# Designing a minibinder against an Hpt domain from Magnetococcales

The target is an Hpt domain-containing protein from Magnetococcales, of which the sequence here may represent a single domain. Its binding site is a helical surface where charged side chains lie among hydrophobic ones and glycines.

Target sequence: MTEEADTLQVHIDQELAEIIPSYLENRHKDILRLTDLLAKRDFETMRVLGHRMKGSGAGYGLEEVSHIGAAMEQAARNQQPEILSTLIQDLVRYLERLEIVYT

Starting minibinder, 72 residues: KSKFDFKAQFDDLVEGVKSDNPEIREIALDDLKNFYQRAKKIGSKELIEEIEEFLENDPDIGKLLKELLEKQ

The binder's second helix runs from target Thr45 and Arg33, past Asn26 and Ser22, to Leu16, Ile19 and Tyr60. Its first helix and the preceding loop lie against the target stretch from His51 to Gly59.

All structures and binding outcomes here come from computer prediction, and none from measurement. Each mutant is built from the incumbent, the best design so far, and compared with it. Swaps always refer to binder residues.

## 1. Gly16 to Leu, Lys41 to Gln

Swapping Gly16 to Leu and Lys41 to Gln sharply reduces predicted binding. Gly16, in the first helix, only grazes target Arg52, while Lys41, in the second, rests on target Glu15. Leucine may crowd the interface and glutamine gives up a favorable charge, but the mutant cannot be placed reliably enough to tell. The starting design remains the incumbent.

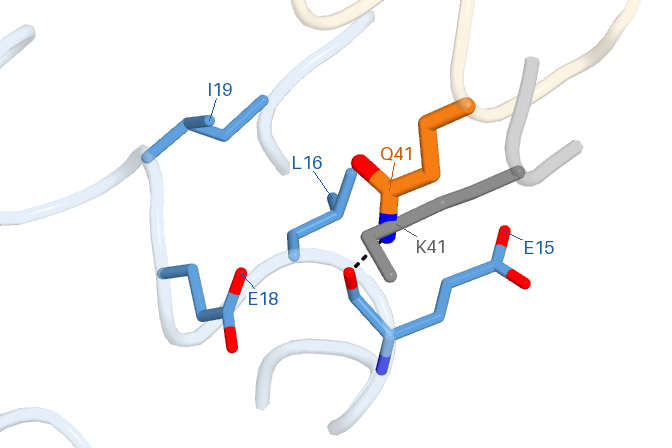
Lys41 to Gln near target Glu15, Leu16, Glu18 and Ile19, with the old side chain gray, the new one orange and target residues blue. The close-ups each come from a single predicted structure, whose polar contacts are dashed; only those that persist from model to model count as bonds in the text.

## 2. Asp12 to Leu, Glu26 to Asp

With Asp12 to Leu and Glu26 to Asp, predicted binding is reduced. Asp12 hydrogen-bonds to target His51, which a leucine side chain cannot do, whereas Glu26 has no lasting contact. The lost bond is the likelier cause, though the mutant's pose is uncertain. Neither swap is kept.

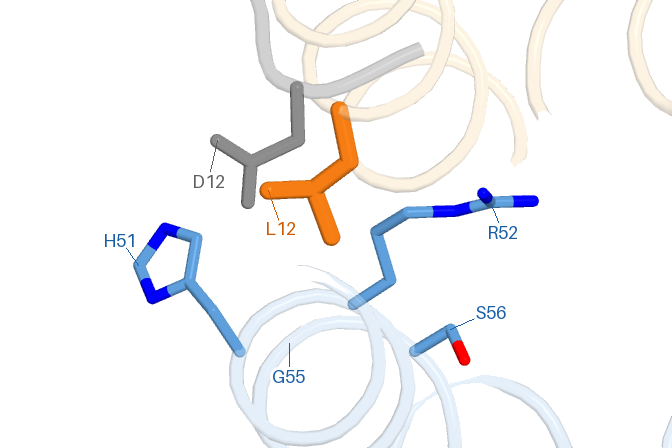
Asp12 to Leu beside target His51, Arg52, Gly55 and Ser56.

## 3. Asp31 to Pro, Lys33 to Leu

This mutant combines Asp31 to Pro with Lys33 to Leu, and predicted binding is greatly reduced. Asp31 hydrogen-bonds to target Asn26 and forms a salt bridge with target Arg27, while Lys33 just brushes target Ser22. No dependable pose emerges. Proline removes the charge and lacks the backbone NH needed in mid-helix, so it plausibly does most of the harm. Both swaps are dropped.

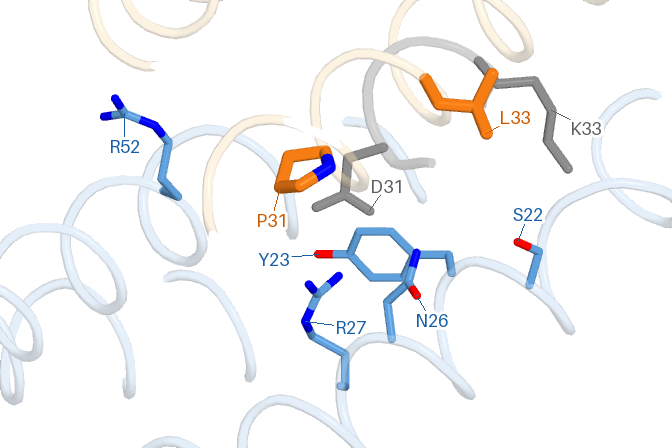
Asp31 to Pro and Lys33 to Leu near target Ser22, Asn26 and Arg27.

## 4. Lys3 to Gly, Ile24 to Leu, Ile27 to Ala

Together, Lys3 to Gly, Ile24 to Leu and Ile27 to Ala greatly improve predicted binding. Ile24 packs only against target Thr45, but Leu24 also reaches target Val48, Leu49 and Arg52, with a backbone hydrogen bond to the last. Ala27 still meets target Arg33, which gains a salt bridge from binder Asp30. Position 3 stays off the interface.

A smaller residue at 27 may let the helix settle closer, although no swap is tested alone. This mutant becomes the incumbent.

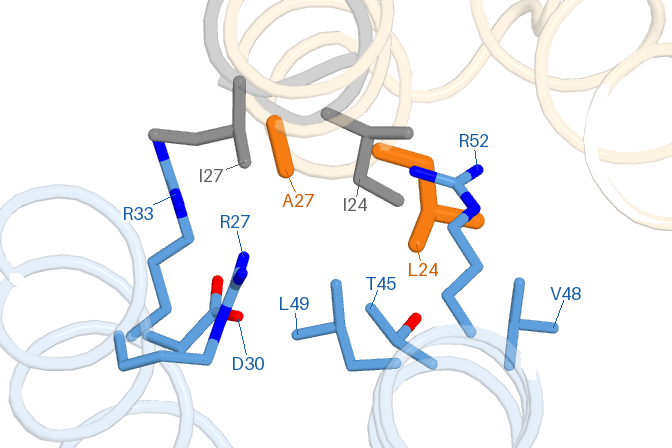
Ile24 to Leu and Ile27 to Ala with target Arg33, Thr45, Val48, Leu49 and Arg52.

## 5. Asn21 to Gly, Leu24 to Phe

Asn21 to Gly with Leu24 to Phe leaves predicted binding much reduced. The loop residue at 21 loses its hydrogen bond to target Thr45. Phe24 leaves the patch around target Val48 and Leu49 for target Arg33, which loses its contacts with binder Glu26 and Ala27. The ring may be too bulky for the patch. The incumbent stands.

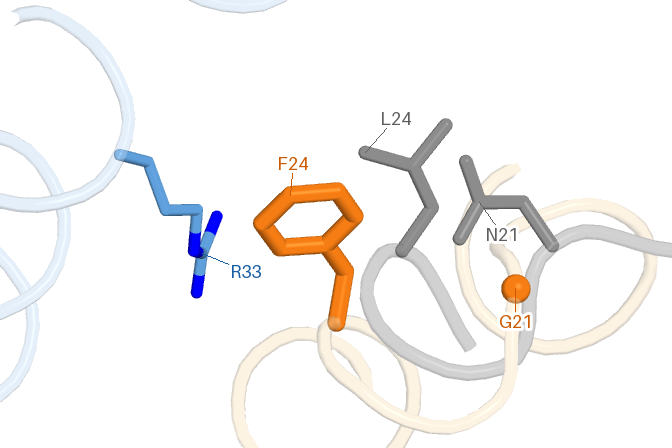
Leu24 to Phe and Asn21 to Gly near target Arg33, with the old binder overlaid on the new pose.

## 6. Gln9 to Asn, Asp12 to Ser, Ala28 to Asp

The swaps Gln9 to Asn, Asp12 to Ser and Ala28 to Asp reduce predicted binding severely. In the incumbent, Gln9 hydrogen-bonds to the backbone of target Gly55, Asp12 bonds to target His51, and Ala28 skims target Arg52. Shorter side chains at 9 and 12 may not reach their partners, but without a trustworthy pose the cause stays open. None is retained.

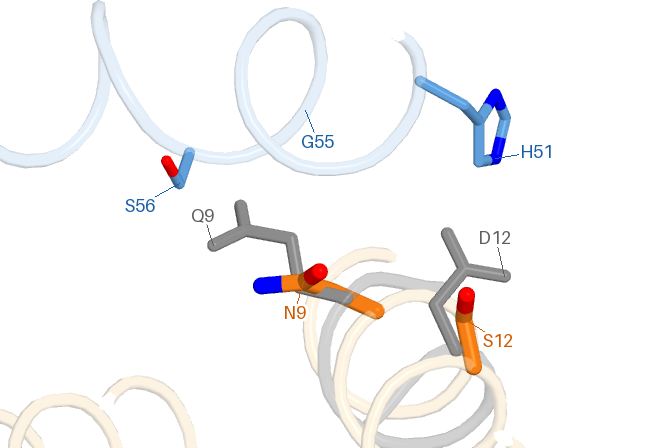
Gln9 to Asn and Asp12 to Ser near target His51, Gly55 and Ser56, with the mutant overlaid on the earlier pose.

## 7. Gln37 to Met, Arg38 to Lys

After Gln37 to Met and Arg38 to Lys, predicted binding is essentially unchanged. Methionine lies on target Ile19 as glutamine does. Lys38 keeps target Leu16 and Tyr60 but loses arginine's contact with target Ile19 and its hydrogen bond to the backbone of target Gly59. That bond therefore seems dispensable. The incumbent stays.

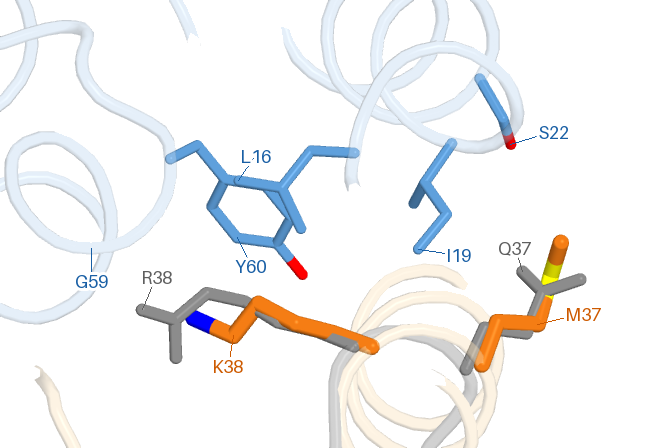
Arg38 to Lys and Gln37 to Met with target Leu16, Ile19, Gly59 and Tyr60.

## 8. Asn34 to His, Lys41 to Tyr

Pairing Asn34 to His with Lys41 to Tyr reduces predicted binding. His34 packs more widely and still bonds to target Ser22, but loses the hydrogen bond to target Asn26. Tyr41 trades a salt bridge with target Glu18 for packing on target Leu16, Glu18 and Ile19. Binder Asp12 also lets go of target His51. The added packing apparently cannot repay the polar losses, and the mutant is set aside.

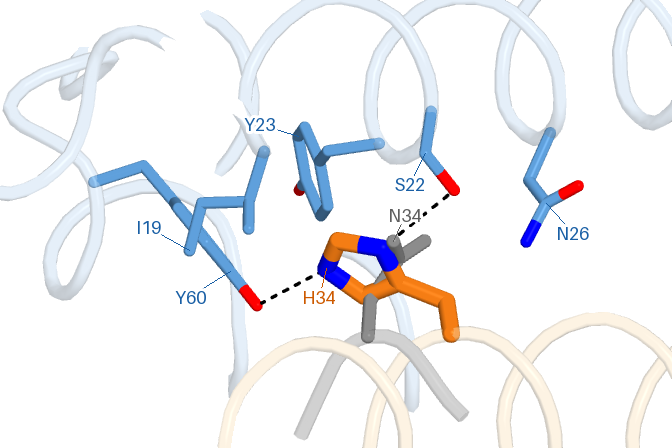
Asn34 to His among target Ile19, Ser22, Tyr23, Asn26 and Tyr60.

## 9. Phe4 to Met, Arg38 to Leu

When Phe4 to Met accompanies Arg38 to Leu, predicted binding is improved. Phe4 only grazes target Gly55 and Gly59, and Met4 has no stable contact. Leu38 holds target Ile19 and Tyr60 while giving up target Leu16 and Gly59. These losses do not explain the gain, though removing a charge from a hydrophobic patch may help. Both swaps carry forward.

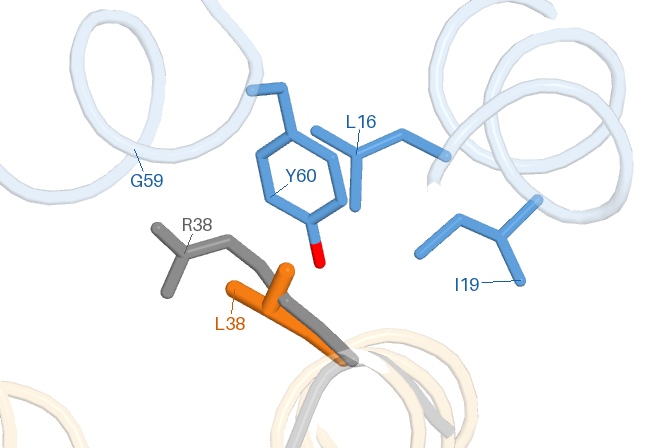
Arg38 to Leu beside target Leu16, Ile19, Gly59 and Tyr60.

## 10. Ala27 to Leu, Ala28 to Arg

Ala27 to Leu plus Ala28 to Arg reduces predicted binding heavily. The alanines face target Arg33 and Arg52 respectively, and the mutant finds no convincing pose. Both replacements add bulk where space may be short, and Arg28 brings positive charge toward an arginine-rich surface. The alanines stay.

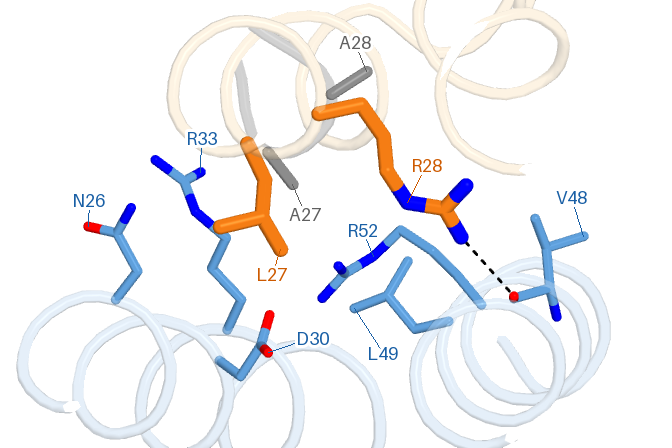
Ala27 to Leu and Ala28 to Arg near target Asp30, Arg33, Leu49 and Arg52.

## 11. Leu24 to Ile, Leu38 to Gln

Leu24 to Ile and Leu38 to Gln leave predicted binding about the same. Ile24 retains target Thr45 and Val48 but not Leu49 or the bond to Arg52. Gln38 loses target Ile19, keeps Tyr60 and hydrogen-bonds to the Gly59 backbone. Unless the effects cancel, both positions have some latitude, so leucine at 24 may not account for mutant 4's gain by itself. The incumbent is retained.

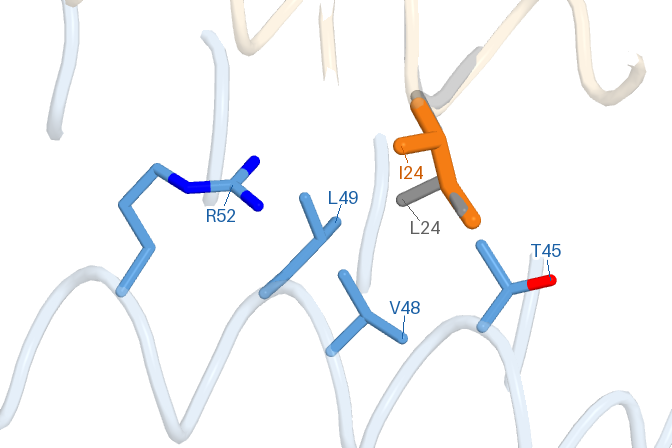
Leu24 to Ile against target Thr45, Val48, Leu49 and Arg52.

## 12. Leu24 to Asp, Phe35 to Leu, Gln37 to Met

With Leu24 to Asp, Phe35 to Leu and Gln37 to Met, predicted binding is strongly reduced. Asp24 forms a salt bridge with target Arg52 but abandons target Thr45, Val48 and Leu49. Position 35 still only brushes target Tyr60, and Met37 loosens on target Ile19. Since mutant 7 tolerates Met37, the lost hydrophobic packing at 24 is the leading suspect, though Leu35 could disturb the binder's own fold. All three are discarded.

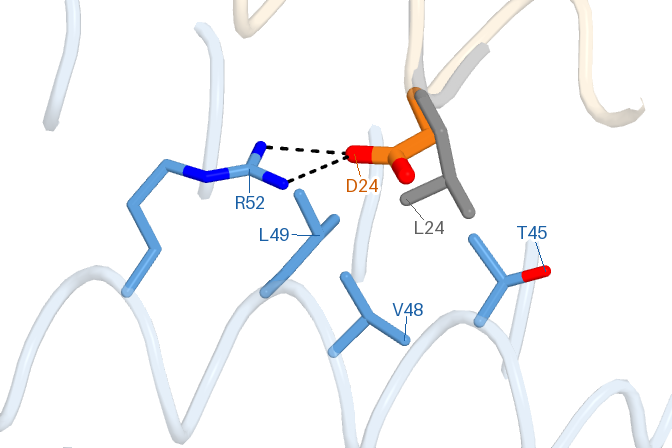
Leu24 to Asp near target Thr45, Val48, Leu49 and Arg52.

## 13. Gln9 to His, Glu23 to Val

Introducing Gln9 to His and Glu23 to Val improves predicted binding. His9 gives up a hydrogen bond to the backbone of target Gly55 but lies across both Gly55 and Ser56, and binder Met4 now settles on target Ser56 and Gly59. Where Glu23 hardly reaches target Arg33, Val23 packs against both Arg33 and Thr45. Closer packing at either place could be responsible. This is the new incumbent.

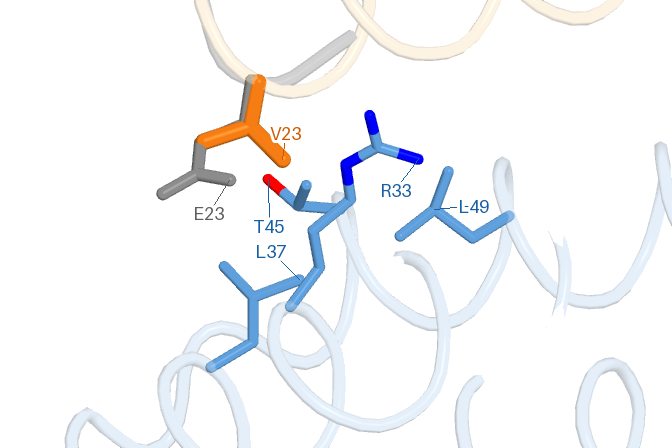
Glu23 to Val with target Arg33, Leu37, Thr45 and Leu49.

## 14. Ala27 to Gly, Ala28 to Arg

Combining Ala27 to Gly with Ala28 to Arg gives reduced predicted binding. Gly27 makes a backbone hydrogen bond to target Asn26 but no longer packs on target Arg33. Arg28 gains a salt bridge with target Asp30, yet sits close to target Arg27, Arg33 and Arg52. Repulsion probably outweighs the new bridge, and glycine may also loosen the helix. Neither swap survives.

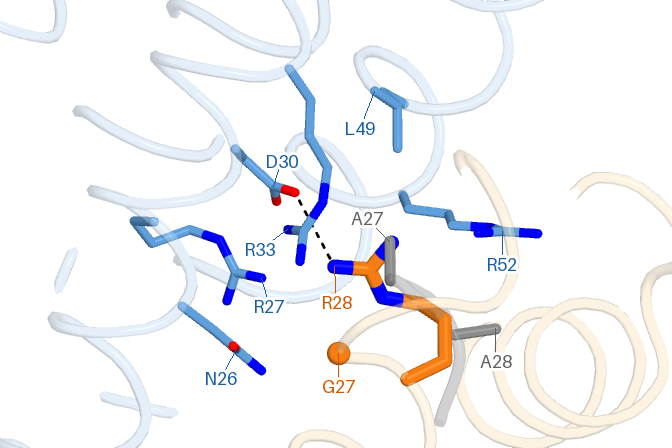
Ala28 to Arg and Ala27 to Gly among target Asn26, Arg27, Asp30, Arg33 and Arg52.

## 15. Val23 to Trp, Lys41 to His

For Val23 to Trp with Lys41 to His, predicted binding is reduced. Trp23 keeps target Arg33 but exchanges target Thr45 for Leu37. His41 rests on target Glu15 and loses lysine's salt bridge with target Glu18, as might be expected of a mostly neutral side chain. Either change could be costly, and the incumbent holds.

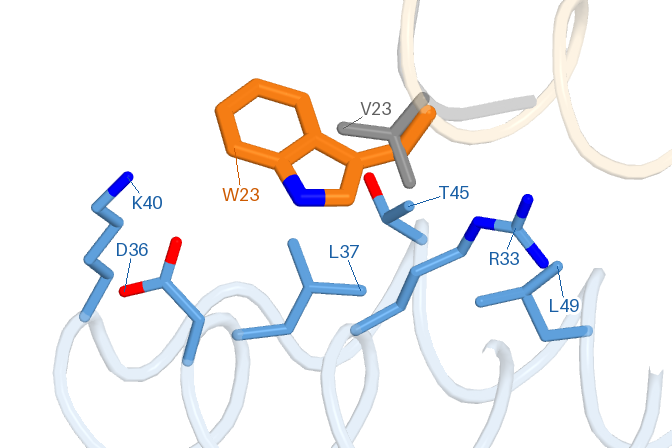
Val23 to Trp near target Arg33, Leu37, Thr45 and Leu49.

## 16. Met4 to Tyr, Asp30 to Gln

Met4 to Tyr alongside Asp30 to Gln makes no real difference to predicted binding. Tyr4 extends methionine's packing to target Gly55 and Ala58 and hydrogen-bonds to the Gly55 backbone. Gln30 loses aspartate's salt bridges with target Lys29 and Arg33 and scarcely meets target Asn26. A gain may be offsetting a loss, or neither may matter much. The swaps are not adopted.

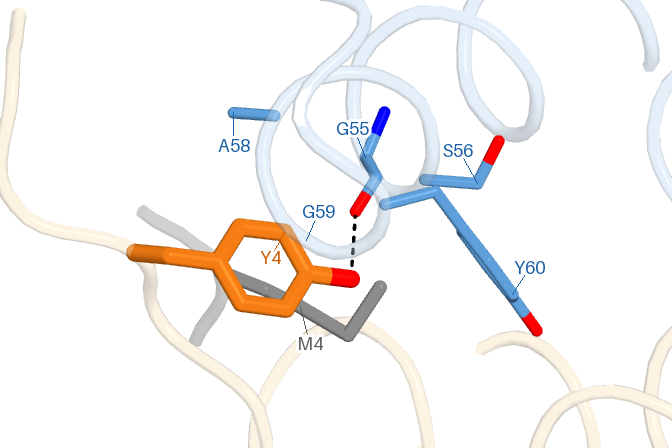
Met4 to Tyr over target Gly55, Ser56, Ala58 and Gly59.

## 17. Asn34 to Asp, Leu65 to Ile

The mutant carrying Asn34 to Asp and Leu65 to Ile shows improved predicted binding. Asp34 preserves the hydrogen bonds to target Ser22, Asn26 and Tyr60 and adds one to the backbone of target Tyr23. Binder Lys33 also bonds to target Ser22. Position 65, in the fourth helix, has no steady target contact, so the gain probably comes from aspartate, a strong acceptor with nearly asparagine's shape. Both swaps join the incumbent.

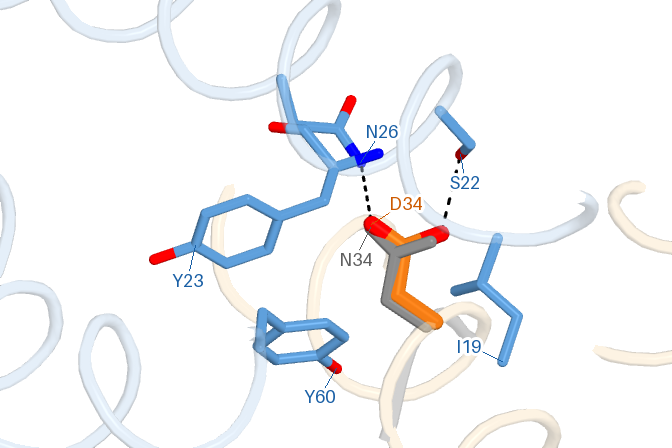
Asn34 to Asp with target Ser22, Tyr23, Asn26 and Tyr60.

## 18. Asp34 to Pro, Lys41 to Leu

Swapping Asp34 to Pro and Lys41 to Leu results in reduced predicted binding. Pro34 packs on target Tyr23 and Tyr60 and keeps the backbone bond to Tyr60, but cannot bond to target Ser22 or Asn26. Leu41 leaves target Glu15 and Glu18 for Ile19. As in mutant 8, packing seems a poor substitute for these polar contacts. The incumbent is kept.

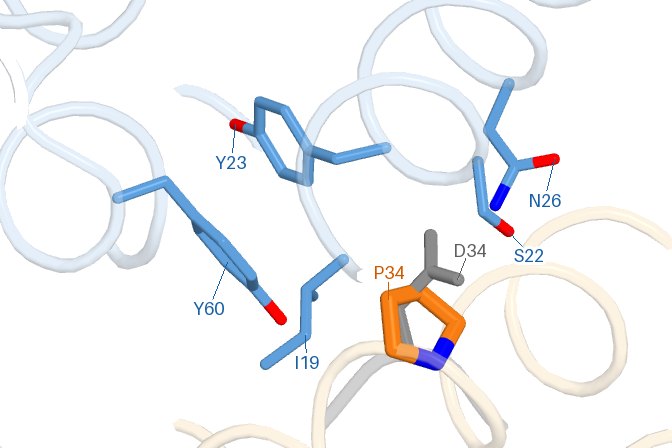
Asp34 to Pro among target Ser22, Tyr23, Asn26 and Tyr60.

## 19. Gln37 to Leu, Leu69 to Ile

With Gln37 to Leu and Leu69 to Ile, predicted binding is effectively unchanged. Binder Leu37 packs on target Ile19 just as glutamine does, and position 69, in the fourth helix, stays off the interface. Extra hydrophobicity at 37 appears to add little. Neither swap is carried forward.

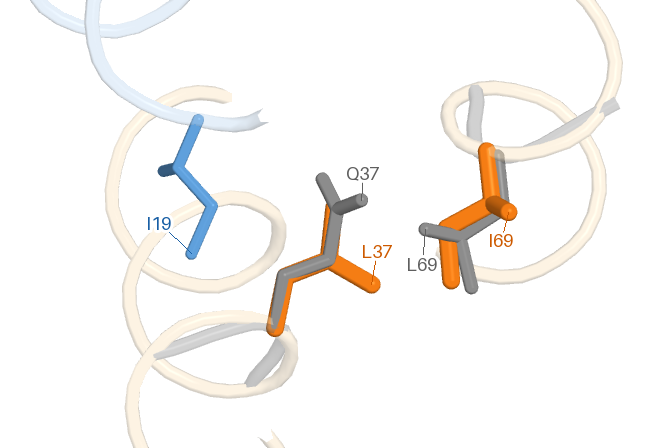
Gln37 to Leu and Leu69 to Ile, with target Ile19.

## The final design

Mutant 17 is the best overall, with a confidently modelled interface and predicted binding greatly improved over the start. It accumulates the swaps of mutants 4, 9, 13 and 17: Lys3 to Gly, Phe4 to Met, Gln9 to His, Glu23 to Val, Ile24 to Leu, Ile27 to Ala, Asn34 to Asp, Arg38 to Leu and Leu65 to Ile.

Final sequence: KSGMDFKAHFDDLVEGVKSDNPVLREAALDDLKDFYQLAKKIGSKELIEEIEEFLENDPDIGKLIKELLEKQ

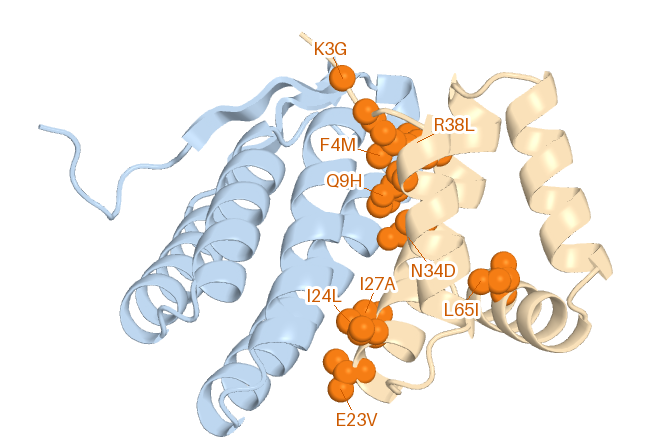
The whole final complex, with the target pale blue, the binder pale orange and side chains that differ from the start as orange spheres.

## What this target wants from a binder

Because every mutant combines swaps, the preferences at single positions are inferences. The predictions favor a second helix that begins with compact nonpolar residues: leucine or isoleucine at 24 on the target's Thr45, Val48 and Leu49 patch, valine at 23, and alanines at 27 and 28 facing target Arg33 and Arg52.

Further along, they favor polar partners: Asp31 for target Arg27, Asp34 for target Ser22 and Asn26, and Lys41 for target Glu18. Leucine or glutamine suits position 38 against target Tyr60, while position 37 accepts glutamine, methionine or leucine. Outside this helix, the favored design has His9 over target Gly55 and Ser56, Asp12 bonded to target His51, and Asn21 bonded to target Thr45.

The predictions argue against large rings at 23 and 24, a charge at 24, arginine at 28, proline within the second helix, and trading the polar contacts at 12, 34 and 41 for extra packing.